Nanobody design against a streptococcal DNA alkylation repair enzyme

A tryptophan one residue from the end of the target chain marked this site, among helices bearing aromatic, aliphatic and charged side chains. The target was a DNA alkylation repair enzyme from Streptococcus, possibly a single domain of it, and the binder was a 124-residue nanobody. All structures and outcomes here are computational predictions, not measurements, and only experiments could confirm them.

Target sequence: MSLADLLEELEAAKDLEKAGPMEAYMRNQFPFLGIVAPERNALYKKYFPSAKKAKVIDWAFVETCWEKEPREYQYVAANYLKAMQSYLTESDLPNLSVWS

Starting nanobody: QVQLVESGGGLVQPGGSLRLSCAASGFTVSDYDMAWFRQAPGKEREGVSWLLPFTDLTTYVDSVKDRFTISRHNANNTVYLQMNMLKPEDTAIYYCAAKRFVPGPRRGENPVYWGQGTQVTVSS

Co-folded model of the target and the binder:
Amino acid sequence: MSLADLLEELEAAKDLEKAGPMEAYMRNQFPFLGIVAPERNALYKKYFPSAKKAKVIDWAFVETCWEKEPREYQYVAANYLKAMQSYLTESDLPNLSVWS
Amino acid sequence: QVQLVESGGGLVQPGGSLRLSCAASGFTVSDYDMAWFRQAPGKEREGVSWLLPFTDLTTYVDSVKDRFTISRHNANNTVYLQMNMLKPEDTAIYYCAAKRFVPGPRRGENPVYWGQGTQVTVSS
């Protein structure tokens, strides 16, 4: 169960009819795929257990999610980091946030 | 418009405690990177504590670990810094800072919003 498969499944579940109302709710600040929280939670339950076995954060996956414009990718990355938070260290802070 | 208002600073004896508040308006604190910075006289501003959005993940500079706790209270859109076991070297102006959490290759391009600062003085 790979994180790449998670992203393929997420993209395949795109629903433009749900995306419109979600975008309007966020005052059109972000594009959406139209994937509601229960559907995203099901993906987390399916894919994150295998990802946790690596015991190392896959920053390439996080960066891939962050580079995509639809908001659900940022939700996926945030929930992945929450699931993996016991493997975060202070040296990872620049990857999470840049303060200048 | 984004606004951050700090409060809770003051004069306290060594070993004492203070709780700083950062009331935010114009955005939802759970959607932003929130941080506390401080600047002591004659020194550069330094980061103290950070709170990431969507999670309760926090981190601290080594000098304040186990003494300071950052927290978020979404109901009143406020971030706190609980400061315990205060030392004279903690004397500084403390600033609340916020940056929009938009990860990606341009995440460093987001503006940082600063509060006005609140003075903390730890002295006998």

Residues are numbered sequentially along each chain, without an antibody numbering scheme. Every replacement was made in the nanobody, on the current lead. The starting sequence, which served as the first lead, could not be placed reliably on the target.

The first design, Gly104→Phe in CDR3, left the ranking about where it was. An aromatic ring offers much more nonpolar surface than glycine, but the binding mode remained uncertain, and the replacement was not kept.

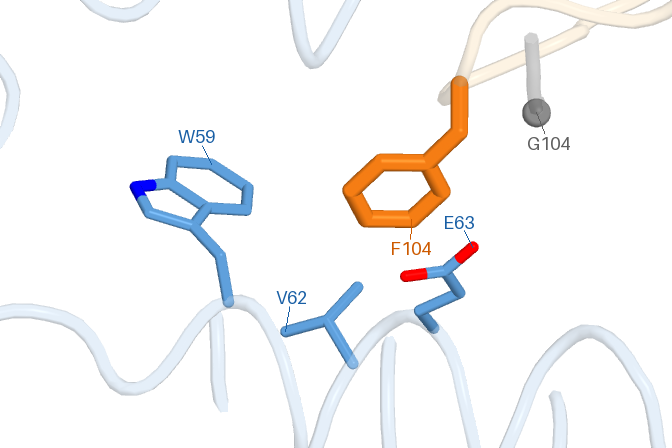
Gly104→Phe near target Trp59, Val62 and Glu63, with the old binder laid onto the new pose; close-ups show the old side chain in gray, the new in orange and target residues in blue. These views use one predicted model apiece and draw its polar contacts as dashes; the text counts only contacts that most of the models share.

Leu52→Phe in CDR2 together with Pro103→Asp in CDR3 was neither favored nor disfavored by the calculation. Neither position had contacts that could be trusted, before or after, and the starting sequence remained the lead.

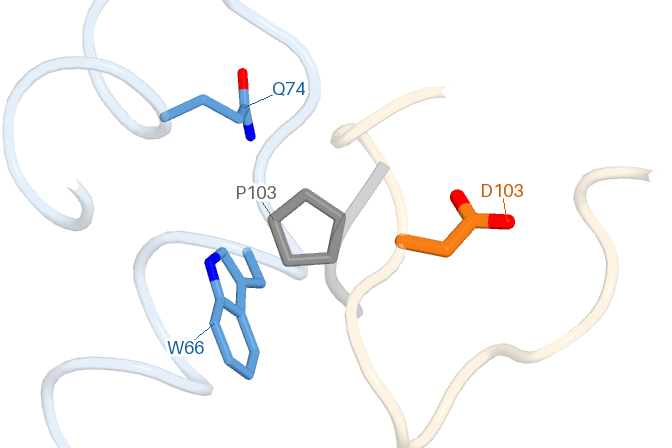
Pro103→Asp with target Trp66 and Gln74.

Predicted affinity was essentially unchanged by Arg100→Lys in CDR3. This exchange preserved the positive charge and left the nanobody's placement unresolved, so it was set aside.

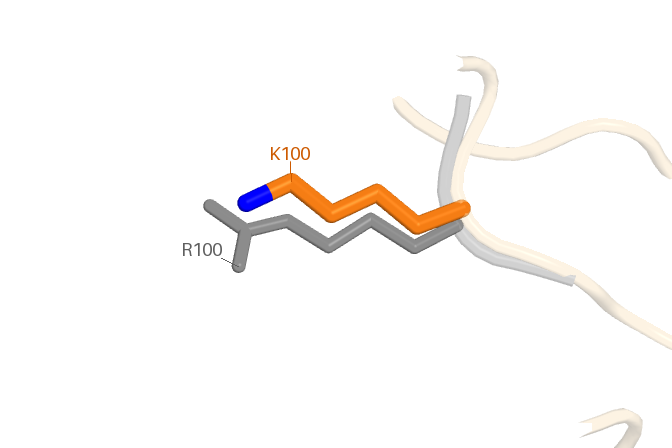
Arg100→Lys, with the old binder laid onto the new pose and no target residue close enough to draw.

With Leu57→Ile in CDR2, the design ranked level with the lead. Moving the branch of this hydrophobic side chain produced no dependable model of the complex, and leucine stayed.

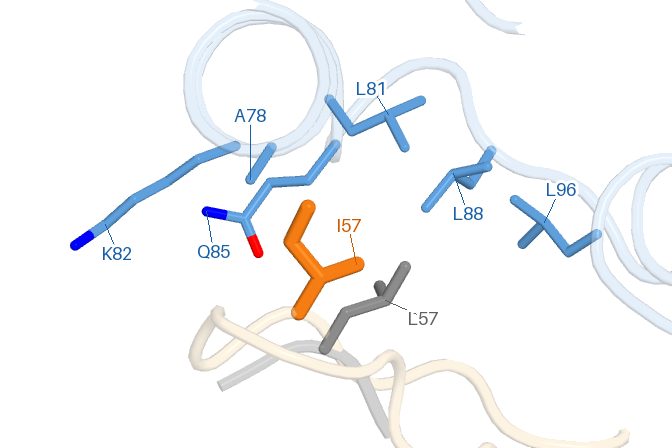
Leu57→Ile among target Ala78, Leu81, Lys82, Gln85, Leu88 and Leu96.

Phe54→Tyr, also in CDR2, made no appreciable difference to the ranking and was dropped. Without a settled orientation, there was no way to tell whether the added hydroxyl had a partner.

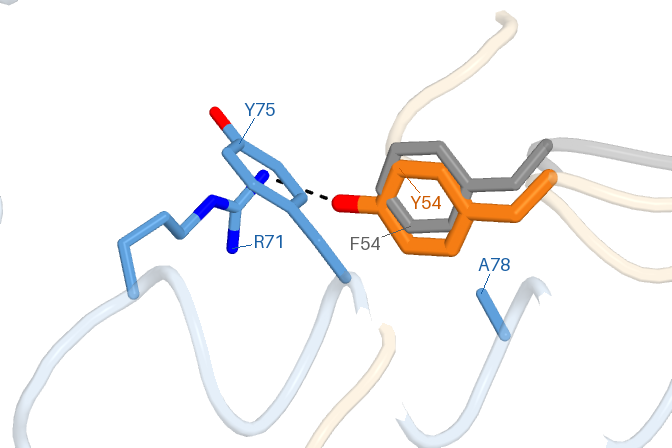
Phe54→Tyr with target Arg71, Tyr75 and Ala78.

Arg100→Glu in CDR3 was favored by the calculation and became the current lead. The nanobody now had a credible pose, yet Glu100 itself made no consistent contact with the target, so direct contacts did not explain the gain. Since lysine had changed nothing, reversing the charge may have mattered, perhaps through the conformation of the loop or the overall electrostatics.

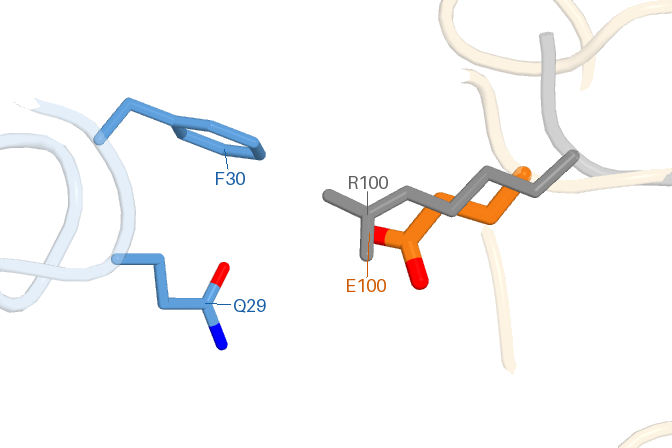
Arg100→Glu with target Gln29 and Phe30.

On this new background, Gly104→Asp decreased predicted affinity and was discarded. In the lead, the backbone of Gly104 hydrogen-bonded to the backbones of the target's Trp66 and Glu67, whereas the aspartate design could no longer be placed with confidence. Such a close approach probably left little room for a side chain, and nearby target glutamates may also have repelled the carboxylate.

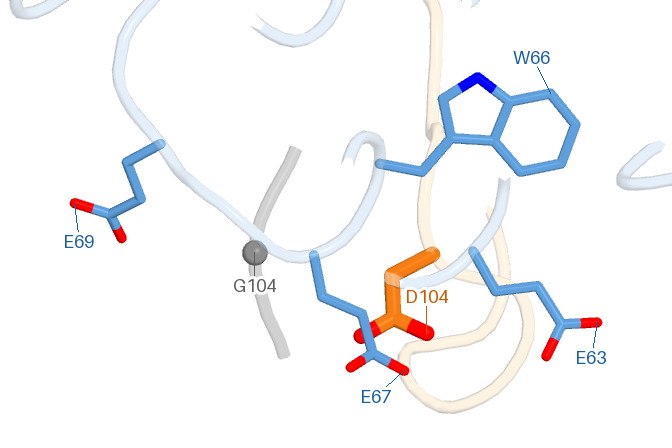
Gly104→Asp near target Glu63, Trp66, Glu67 and Glu69, with the variant laid onto the earlier design's pose.

The design carrying Leu52→His in CDR2 ranked higher and took over as lead. Leucine had only grazed the target's Leu81 and Leu96, while histidine packed against Leu96. The flat ring seemed to fit this spot better than the branched chain, despite being more polar.

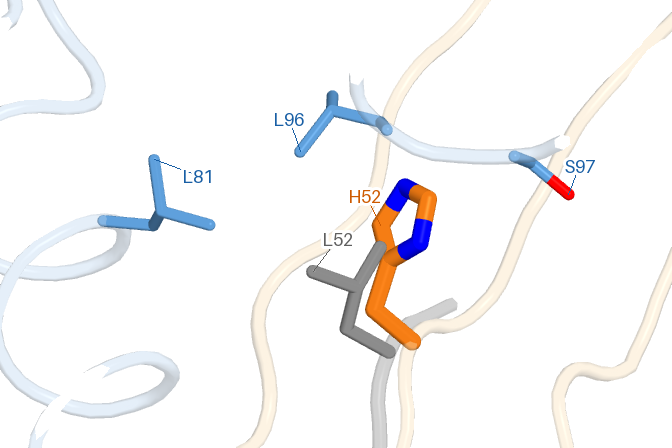
Leu52→His with target Leu81, Leu96 and Ser97.

Gly104→Glu was expected to hurt binding and was not retained. The backbone hydrogen bond to the target's Trp66 gave way to packing against that residue, and the nanobody shifted. Its Asp33, Leu57 and Phe101 found new contacts with the target's Val98, Leu93 and Leu96, respectively, but its Phe54 left Arg71 and Gln74, and its Trp50 left Leu93. The new packing apparently did not make up for the original arrangement.

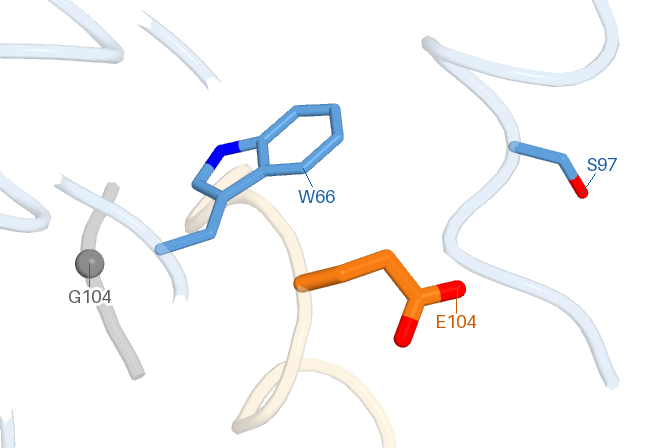
Gly104→Glu with target Trp66 and Ser97, the old binder laid onto the new pose.

The calculation disfavored Ala35→Val in CDR1, so alanine stayed. Both residues packed against the target's Trp99, but with valine, CDR2 lost its contacts from Thr55 to the target's Asn79 and from Leu57 to Leu88, as well as the salt bridge from Asp56 to Lys82. Extra bulk beneath the tryptophan may have changed how the whole nanobody was seated.

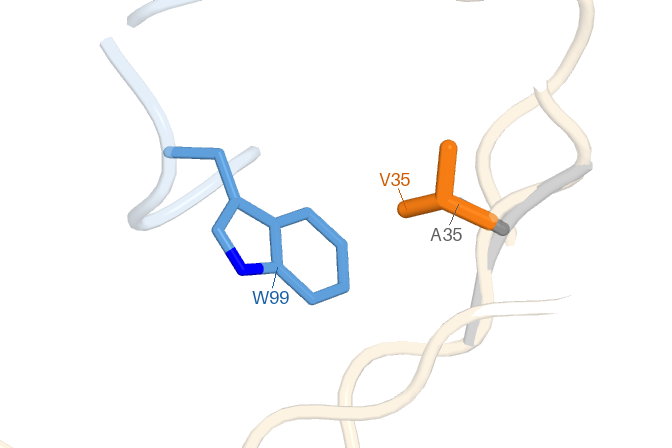
Ala35→Val against target Trp99, with the old binder laid onto the new pose.

Combining Asp56→Tyr in CDR2 with Gly104→Asn in CDR3 caused a large decrease in predicted affinity, and the lead stood. Asp56 had formed the salt bridge with the target's Lys82, and Gly104 the backbone bond with Trp66; with both replaced, no reliable pose remained. Tyrosine removed a charge and asparagine added bulk at a close approach, but their separate costs could not be determined.

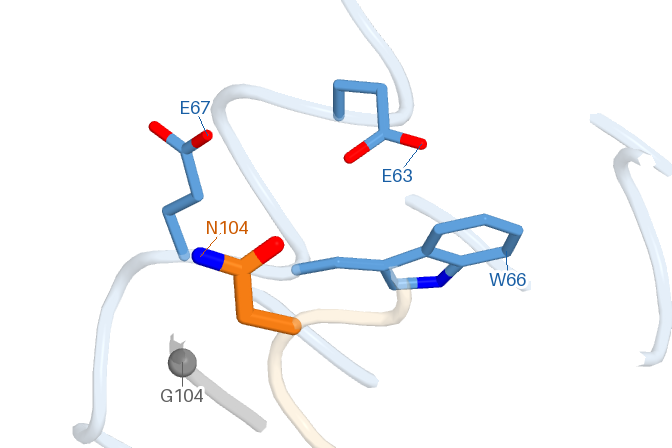
Gly104→Asn near target Glu63, Trp66 and Glu67, with the variant laid onto the earlier design's pose.

His52→Met ranked lower than the lead and was set aside. The flexible methionine packed against the target's Ala78 and Leu81 instead of Leu96. Taken with the leucine result, this suggested that a good fit against Leu96 mattered more here than hydrophobicity alone.

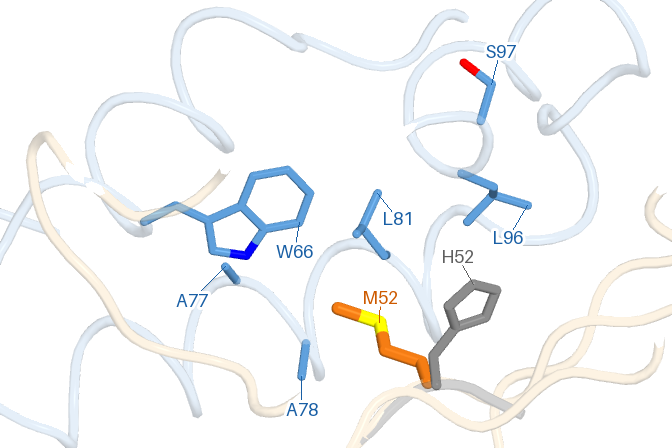
His52→Met among target Trp66, Ala77, Ala78, Leu81, Leu96 and Ser97.

Predicted affinity increased with Thr55→Ser in CDR2, and this design became the lead. Threonine had packed against the target's Ala78, Asn79 and Lys82, while serine kept only Ala78. Elsewhere, the nanobody's Asp33 gained a hydrogen bond to the target's Ser97, and the salt bridge from Asp56 to Lys82 disappeared. Removing a methyl group may have let the nanobody settle more comfortably against the helix, and the salt bridge appeared dispensable.

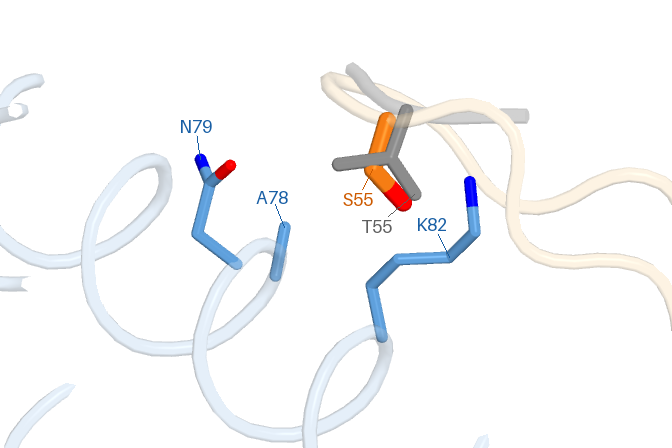
Thr55→Ser with target Ala78, Asn79 and Lys82.

Pro103→Gly and Asn110→Thr, made together in CDR3, were expected to help binding, and both were carried forward. Proline had packed against the target's Glu69 and Gln74; glycine only brushed those residues, along with Trp66 and Lys68. Position 110 had no lasting target contact in either form. In CDR2, Ser55 gained a hydrogen bond to the backbone of the target's Ala78, packing against Asn79, and a bond from its own backbone to Lys82, while the nanobody's Lys99 lost a hydrogen bond to the backbone of the target's Val98. A more flexible CDR3 might have allowed this adjustment, but neither replacement could be credited alone.

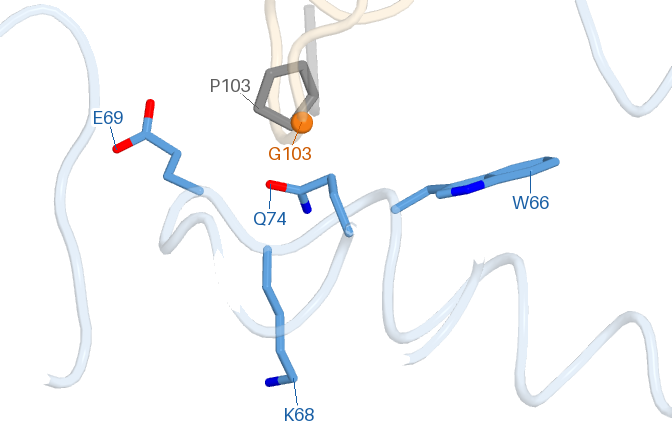
Pro103→Gly with target Trp66, Lys68, Glu69 and Gln74.

The pair Gly104→Val and Arg107→Leu in CDR3 was strongly disfavored by the calculation and was not adopted. Valine packed against the target's Trp66 and Asn95 in place of glycine's backbone bond. Arg107 had formed a salt bridge with the target's Glu63 and lain against Trp66, whereas leucine met Val98. The nanobody moved: His52 traded the target's Leu96 for Leu93, Phe54 traded Arg71 for Leu81, and Trp50 lost Leu93. A new salt bridge from its Asp31 to the target's Lys82 evidently did not compensate.

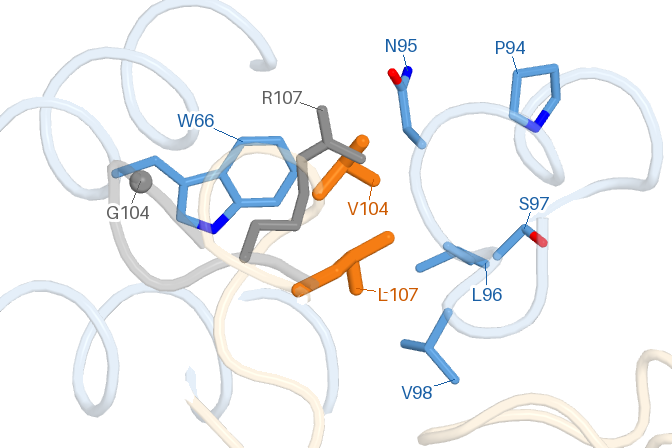
Gly104→Val and Arg107→Leu with target Trp66 and Pro94 through Val98, the old binder laid onto the new pose.

A design with Phe54→Lys and Thr59→Ile, both in CDR2, ranked far lower, leaving the lead in place. Phenylalanine had packed against the target's Arg71, Gln74, Tyr75 and Ala78, but lysine held no stable contact. Isoleucine extended threonine's contact with the target's Leu93 to Leu88 and Leu96, while the nanobody's Asp33 and Ser55 lost hydrogen bonds and His52 left Leu96. Exchanging a well-packed ring for a positive charge near an arginine was a plausible cause, although crowding by isoleucine could not be excluded.

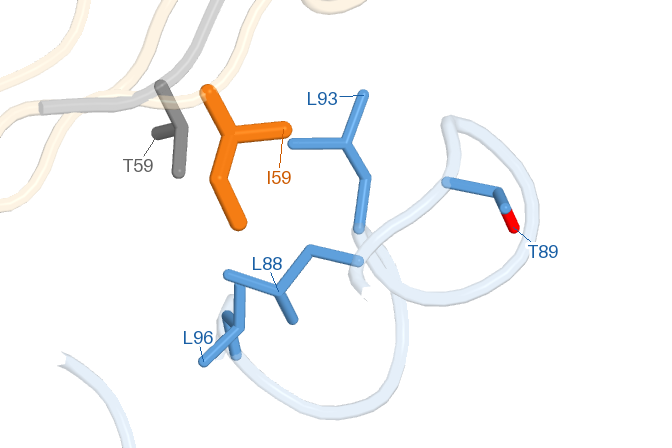
Thr59→Ile with target Leu88, Thr89, Leu93 and Leu96.

Leu57→Ile, now tested on a lead with a defined pose, decreased predicted affinity and was dropped. Leucine reached the target's Leu81, Lys82, Gln85 and Leu88, while isoleucine kept only Leu81 and Lys82. The nanobody's Asp33 and Phe101 gained packing against the target's Val98, but Trp50 lost Leu93, and the hydrogen bonds to Ser97 and the Ala78 backbone disappeared. Branching nearer the backbone seemed to suit this patch less well, a difference that the uncertain starting pose could have hidden.

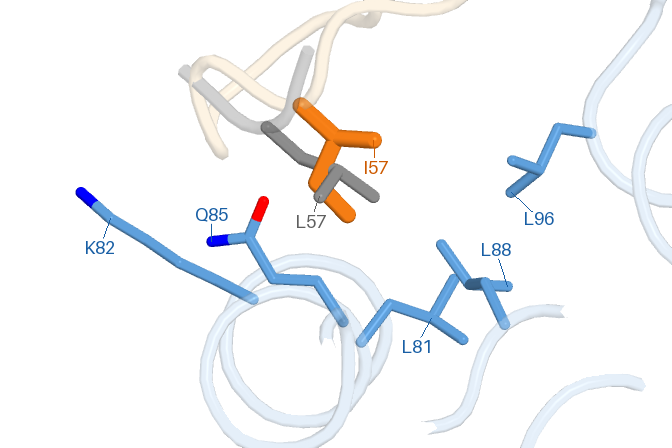
Leu57→Ile with target Leu81, Lys82, Gln85, Leu88 and Leu96.

Arg107→Leu on its own left predicted affinity about the same, and arginine was kept. Leucine still packed against the target's Trp66 but could not form the salt bridge with Glu63. The nanobody's Leu57 gained contact with the target's Leu96, and its Asp33 lost the bond to Ser97. This implied that the earlier large loss with Gly104→Val came mainly from the valine, or from the combination.

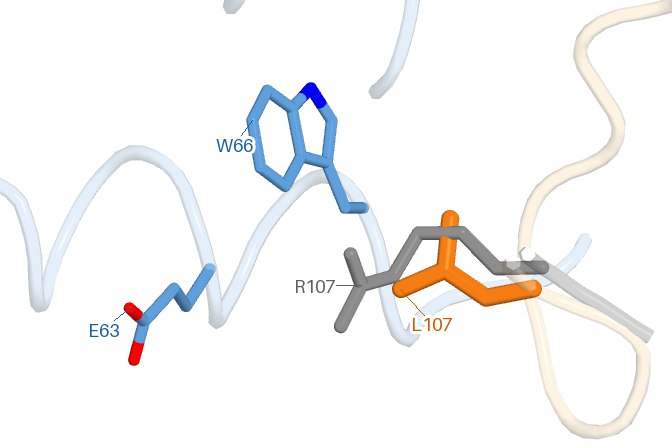
Arg107→Leu with target Glu63 and Trp66.

His52→Gln in CDR2 with Gly103→Pro in CDR3 ranked lower, and neither was retained. Glutamine made only glancing contact with the target's Leu96, where histidine had packed. Proline regained its packing against the target's Glu69 and Gln74, but the nanobody's Ser55 lost contact with Asn79 and Lys82, and the backbone of Phe101 lost its hydrogen bond to the target's Arg71. Losing the ring, stiffening the loop or both could have been responsible.

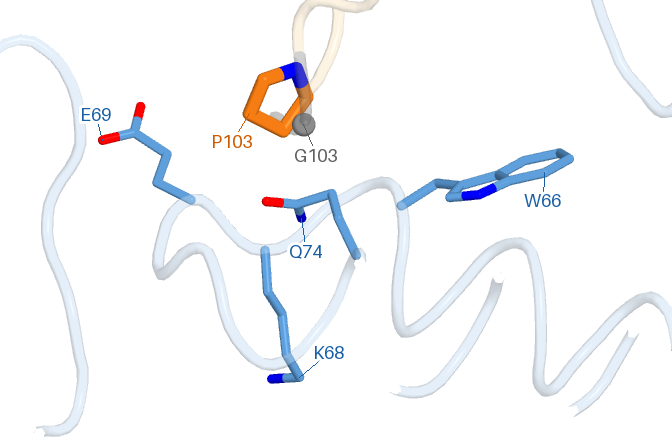
Gly103→Pro with target Trp66, Lys68, Glu69 and Gln74.

The best design overall carried Leu52→His, Thr55→Ser, Arg100→Glu, Pro103→Gly and Asn110→Thr. It ranked far higher than the start and had a confidently predicted interface.

Final nanobody: QVQLVESGGGLVQPGGSLRLSCAASGFTVSDYDMAWFRQAPGKEREGVSWLHPFSDLTTYVDSVKDRFTISRHNANNTVYLQMNMLKPEDTAIYYCAAKEFVGGPRRGETPVYWGQGTQVTVSS

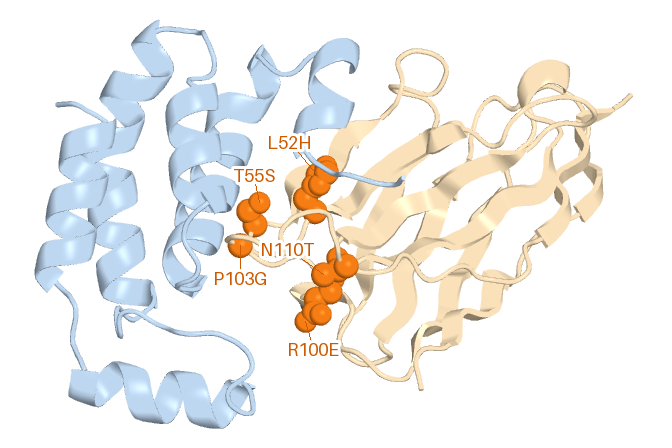
The whole final complex, with the target in pale blue, the binder in pale orange and side chains that differ from the start as orange spheres.

The predictions favored a nanobody that cradled the target's Trp99, using Asp33, Ala35, Phe37, Trp50, Ala97, Lys99 and Val112, with position 35 kept small. Along the target's helices, they favored CDR2 side chains of particular shapes: a histidine ring at 52 against Leu96, a small serine at 55 beside Ala78, and leucine at 57 reaching from Leu81 to Leu88. The nanobody's Phe54 covered the target's Arg71, Gln74, Tyr75 and Ala78, and is probably best kept aromatic.

In CDR3, the calculations favored glycine at 104, whose backbone bonded to the target's Trp66, with Phe101 packing against the same residue. They also favored glutamate over a positive residue at 100, for reasons the contacts did not reveal, and supported Gly103 and Thr110 only as a pair. The salt bridges to the target's Glu63 and Lys82 appeared optional. The replacements to avoid, by these predictions, were a side chain at 104, added bulk at 35, and beta-branching at 55 or 57. New hydrophobic contacts were not expected to help when they came at the expense of this arrangement.